The chemical problem posed by this Post-SET domain-containing protein from an Actinomycetes bacterium was one of covering a mixed surface. Along one helix, greasy side chains lay among charged ones, while the neighboring strands and loops offered both hydrocarbon and amide groups. A binder had to bury the nonpolar patches without leaving polar groups stranded, stripped of water and lacking a partner.

The target sequence: MDAERERRIGLNESVLREVNERIEQAADSFGLGDQPLNLVCECGDPTCVAQITMTPSEYESLRAEPTHFAVAPGHEIADVEQVVERRKGYDVIRKHEGDPAGIARETDPRG

The starting binder, a minibinder of 63 residues with two helices at the interface: QLEEAYIELMEAISEPLSDLAELYLRKRGGDISEEELREFEEEMEEIFDELRELIERLEKVLQ

Co-folded model of the target and the binder:
Amino acid sequence: MDAERERRIGLNESVLREVNERIEQAADSFGLGDQPLNLVCECGDPTCVAQITMTPSEYESLRAEPTHFAVAPGHEIADVEQVVERRKGYDVIRKHEGDPAGIARETDPRG
Amino acid sequence: QLEEAYIELMEAISEPLSDLAELYLRKRGGDISEEELREFEEEMEEIFDELRELIERLEKVLQ
Repeated sequence: MDAERERRIGLNESVLREVNERIEQAADSFGLGDQPLNLVCECGDPTCVAQITMTPSEYESLRAEPTHFAVAPGHEIADVEQVVERRKGYDVIRKHEGDPAGIARETDPRG
Repeated sequence: QLEEAYIELMEAISEPLSDLAELYLRKRGGDISEEELREFEEEMEEIFDELRELIERLEKVLQ
């Protein structure tokens, strides 16, 4: 595994996590309750434009683990992460321990 | 290429924001003044600008 590729994957995922964080924050400030939100796929593929849907409650559960990301079904990059939960419309992945998980923790917007 | 992917990603984040705005306006129904609507539109523009800046960081990583 190329360490530079591994770092770029983690940074891609972290940027999209920040995008989703801001969208969920806006939904909360608008008082929308627990309605499903349209968010972006957090996979490490830089050409991915897929969207995912989850409630704010599901999103908060996702962010409780800084090494977890939500991706469109089948978008996991098995070299650096594994699927730990399959939901309707998105999969939850967990970064492998080591450098992948380290990047996810270092870039945690809530840490 | 990379420019096309970036443009497509910028368009893709527009959809979540448009959906968010639609949800809010539907919740307000007709119970929103012109001043409140203008303030909301300004807030949405600020959010879009913030997301654009985040995505610009991603473009640099793609280099």

All structures and binding outcomes described here were predicted by computation, and none was measured. Each candidate was made from, and compared with, the best design up to that point, called the template.

The first candidate, L17D/L54V, was predicted to destabilize the complex greatly and gave no reliable bound structure. In the template, binder L17 had only grazed target I23, while L54 on the second helix lay against target E18 and V19. A charge near a greasy surface or a shortened side chain could have been responsible, and the two could not be separated.

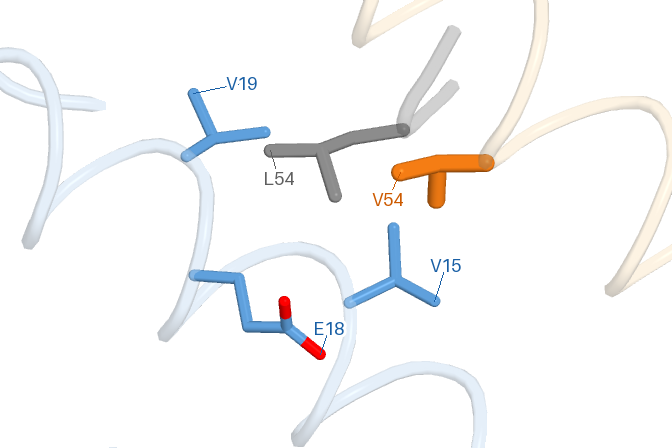
L54V overlaid on the template's pose near target V15, E18 and V19, with the old side chain gray, the new one orange and target residues blue. Only one of the repeated predictions is pictured each time, with dashes for its possible hydrogen bonds; a bond that most other predictions lack is treated as absent in the text.

With L23R, the modelled interaction got much weaker. Binder L23, on the first helix, had rested against L32 in a target loop, and the mutant could not be placed with confidence. A charged guanidinium group was probably a poor substitute in this leucine-to-leucine contact.

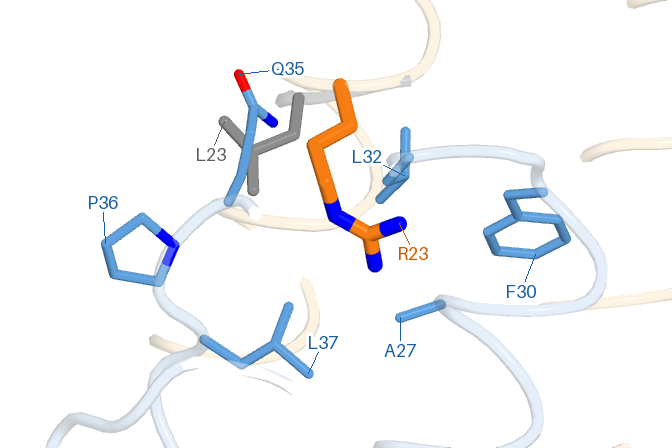
L23R overlaid on the template's pose, with target A27, F30, L32 and Q35.

L58M scored level with the template. The binder's leucine had touched N12 and V15 on the target helix; methionine kept both and also reached L16. A flexible nonpolar chain seemed to serve equally well, though the extra contact earned nothing.

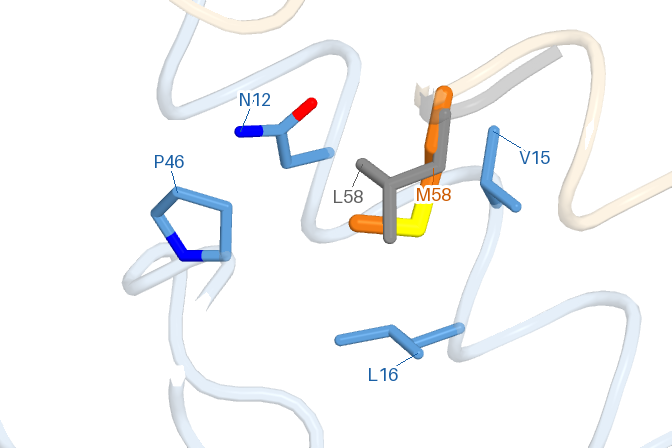
L58M beside target N12, V15, L16 and P46.

E22A/I47T brought a predicted loss. Binder position 22 had no lasting target contact before or after. I47 had leaned on target R22, whereas the smaller, more polar threonine only brushed R22 and A26. Elsewhere, binder V61 traded its packing with target R8 for a backbone hydrogen bond. Thinner cover for the arginine's hydrocarbon stem at R22 was a plausible cause, although I47T was never tested alone.

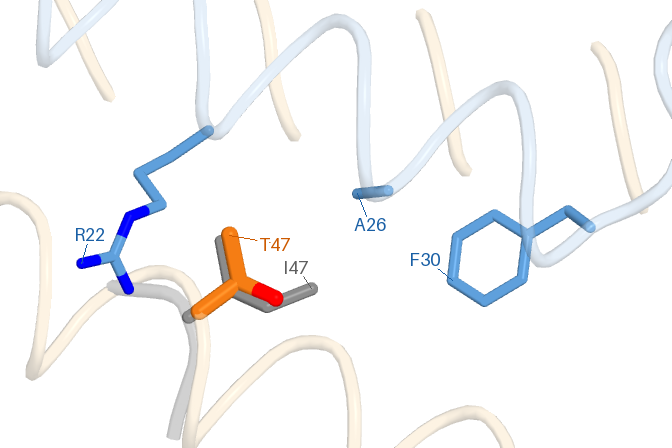
I47T with target R22, A26 and F30.

The candidate F40Y/L54R scored far below the template, with no dependable binding mode. On the binder's second helix, F40 had met target F30, and L54 had covered E18 and V19. Both mutations put polar groups into nonpolar contacts, so either might have done the damage; the chance for arginine to pair with E18 did not save the combination.

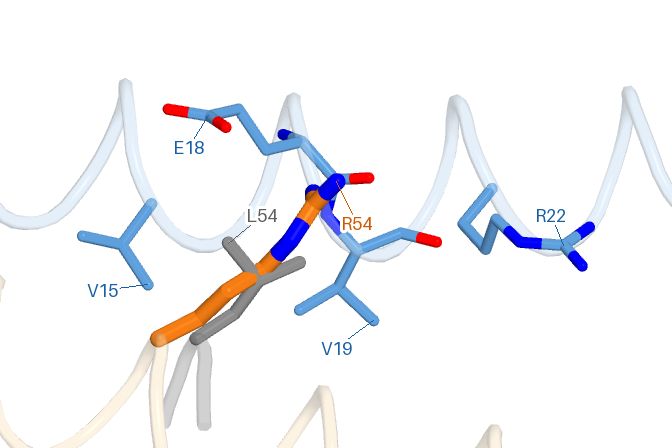
L54R overlaid on the template's pose among target V15, E18, V19 and R22.

For A5S, predicted affinity was much lower, and no convincing complex emerged. Binder A5, early in the first helix, had made no persistent target contact, so the contacts did not explain the result. Serine favors helices less than alanine does, but that link was speculative.

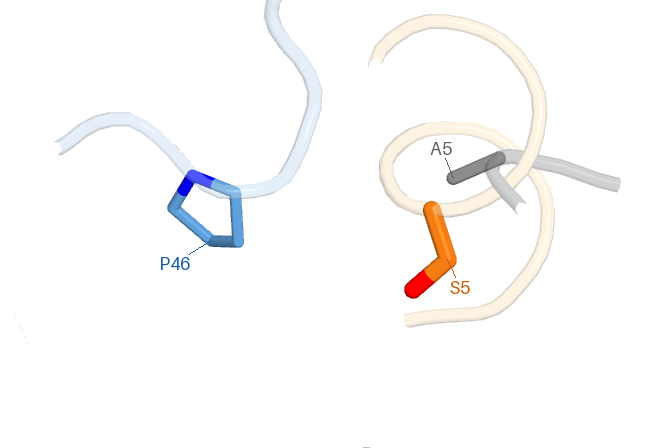
A5S overlaid on the template's pose near target P46.

A large predicted loss followed F40Q. Glutamine made no stable contact where the binder's ring had met target F30. The first helix suffered too: binder A12 left target V49, L20 left A26, and K27 lost its hydrogen bond to the G31 backbone. This single mutation suggested that nonpolar contact at position 40 helped seat the whole binder.

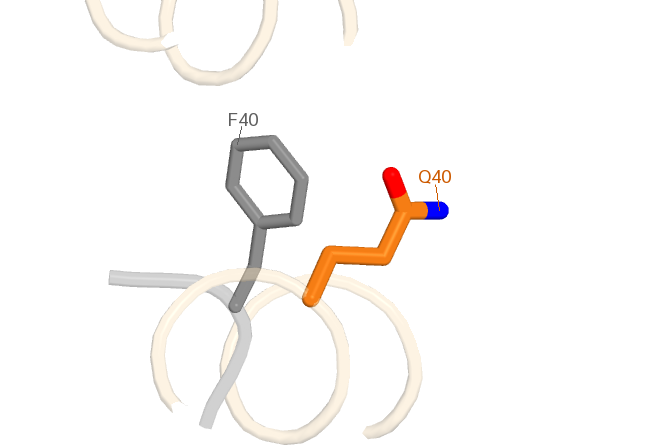
F40Q, with the old binder overlaid on the new pose and no target residue near enough to draw.

L51Y made the modelled interaction far weaker and left the binder's placement uncertain. Binder L51 had fitted against target V19 and R22 in the middle of the helical contact. That space probably suited a compact aliphatic group better than a rigid ring bearing a hydroxyl.

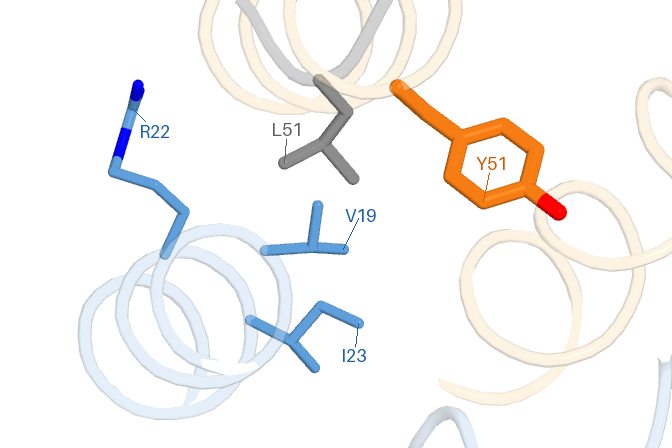
L51Y with target V19, R22 and I23.

V61N/L62I was predicted to destabilize the complex severely, again without a trustworthy structure. At the binder's C-terminal end, V61 had touched target R8 and L11, and L62 had touched P46. An amide facing L11 or a branched side chain crowding P46 might have been unfavorable, but neither was isolated.

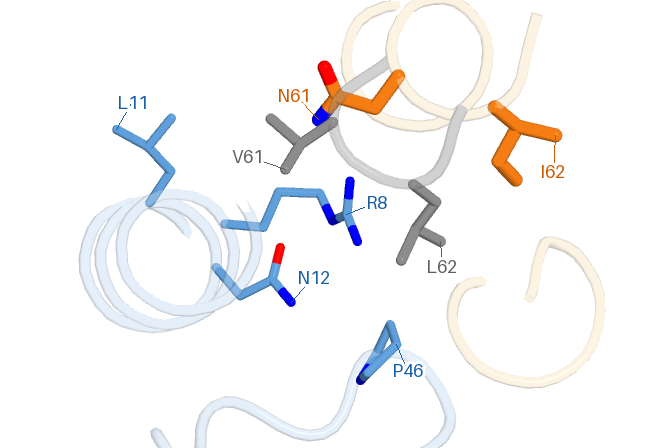
V61N/L62I overlaid on the template's pose, with target R8, L11, N12 and P46.

P16I/L20I scored far above the template and replaced it. Binder P16 had contacted N38 and Q51 on the target's strands; isoleucine kept these and added the nonpolar I23 and L39. At binder position 20, isoleucine retained target F30 and L32 but gave up A26 and A27. Further along the first helix, binder L2 now met target P46, E8 met V49 and L9 met V40, while the contacts of binder A12 with V49 and V61 with R8 disappeared.

Proline lacks the backbone NH that a helix needs for its hydrogen bonding, so its removal may have regularized the helix as well as filling a hydrophobic gap. The credit nevertheless belonged to the pair, and both mutations were carried forward.

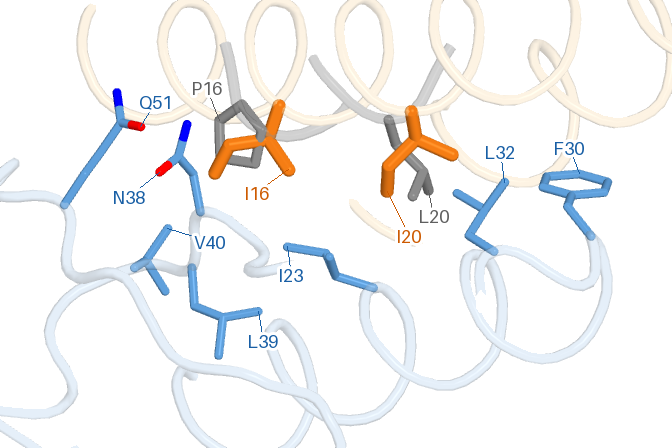
P16I/L20I among target I23, F30, L32, N38, L39, V40 and Q51.

On this template, M44D lowered predicted affinity sharply, and no bound arrangement was credible. Binder M44 had been one of several side chains surrounding target F30. A short carboxylate would likely have paid to shed water beside that ring, with no countercharge in return.

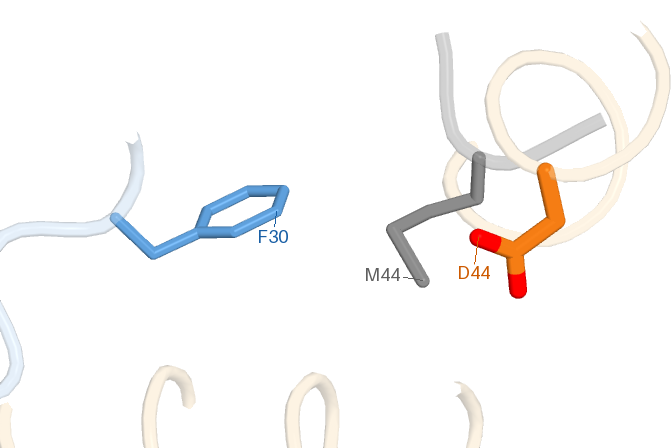
M44D beside target F30.

L62N gave a predicted gain and became the template. The binder's terminal leucine had by then been touching target R8 and P46. Asparagine preserved both contacts and added a hydrogen bond to target N12, while binder V61 regained contact with R8. The amide probably suited this partly exposed edge because it found a polar partner without sacrificing packing.

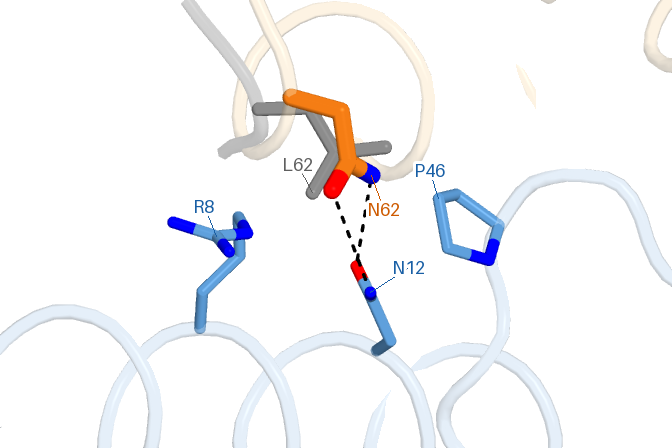
L62N with target R8, N12 and P46.

L2V left predicted affinity essentially unchanged and was not kept. Valine, like leucine, reached target P46 from the binder's N-terminal end, and a contact appeared between binder L23 and target Q35. The smaller nonpolar group was apparently enough at this peripheral spot.

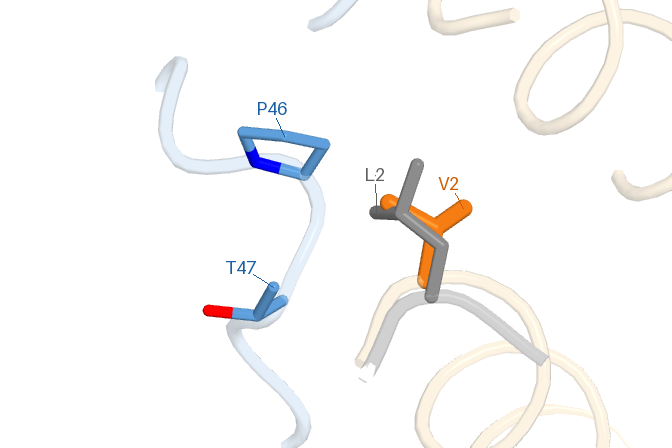
L2V near target P46 and T47.

Neither a predicted gain nor a loss came from V61I, so the template stood. Binder V61 had touched target R8 and L11, and isoleucine held only L11. The extra carbon seemed to be tolerated without being useful.

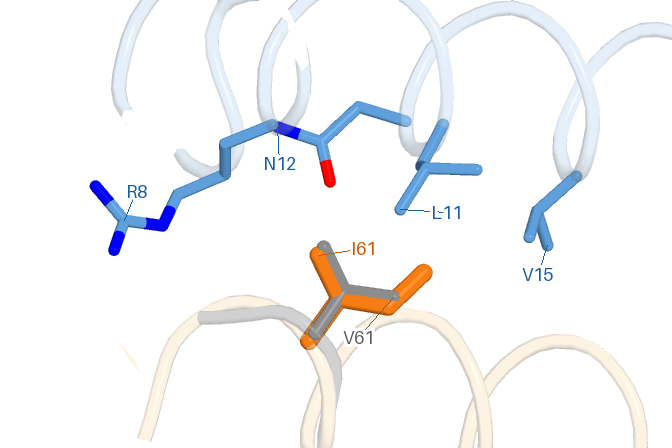
V61I with target R8, L11, N12 and V15.

With L51D, the candidate scored below the template. Aspartate only skimmed target V19, R22 and I23, where leucine had sat firmly against the first two. Binder I47 shifted from target R22 and F30 to A26, and K27 lost its packing with G31. No salt bridge to the nearby R22 appeared. Together with L51Y, this suggested that the position needed an aliphatic side chain of about leucine's size.

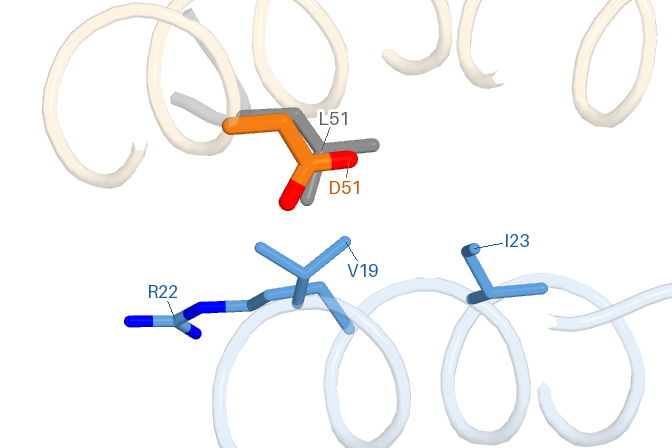
L51D with target V19, R22 and I23.

E43K made no appreciable difference to the modelled interaction and was not adopted. Lysine touched target F30 as the binder's glutamate had, although it brought a positive charge close to target R22. The hydrocarbon stem common to both side chains may have mattered more than the charged tip.

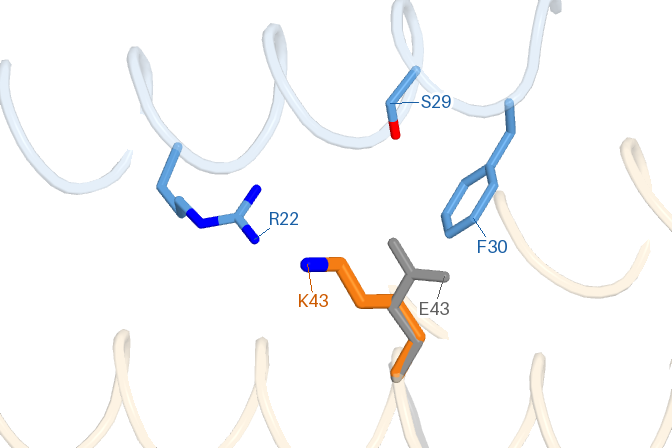
E43K with target R22, S29 and F30.

The best design overall carried P16I/L20I/L62N. It scored far above the starting binder, and its interface was predicted with confidence.

Its sequence: QLEEAYIELMEAISEILSDIAELYLRKRGGDISEEELREFEEEMEEIFDELRELIERLEKVNQ

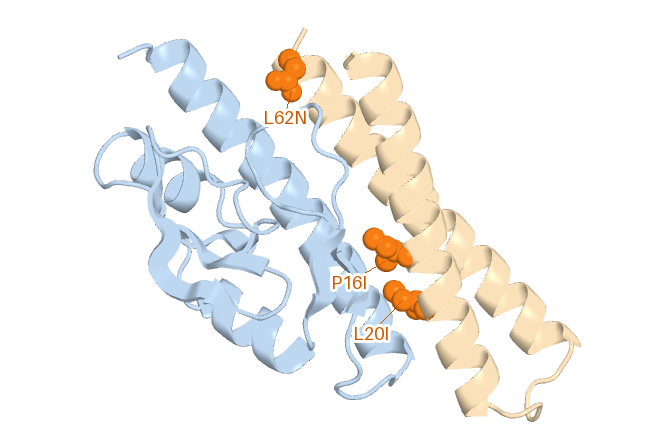
The whole final complex, with the target pale blue, the binder pale orange and the side chains that differed from the start as orange spheres.

The predictions favored a continuous hydrophobic surface across both binder helices. Around target F30 and L32, they favored nonpolar side chains at binder positions 23, 40 and 44, accompanied by I20, Y24 and I47. Along the target helix, they favored leucine at 51, in a row with L54, leucine or methionine at 58, and valine or isoleucine at 61. The largest predicted gain came with isoleucines at 16 and 20 together, the former bridging target I23 and the strands in place of a proline.

Polar groups were favored at the margins, where they had partners, above all binder N62 with target N12. The model also paired binder D19 with target N38, K27 with the F30 and G31 backbone, E50 with R22 and R57 with E18, though these were never varied. Positions 2 and 43 tolerated the changes tried. The predictions argued against charged or polar replacements at 23, 40, 44 and 51, a bulky ring at 51, and serine at 5, where alanine came to rest against target T47 in the best design.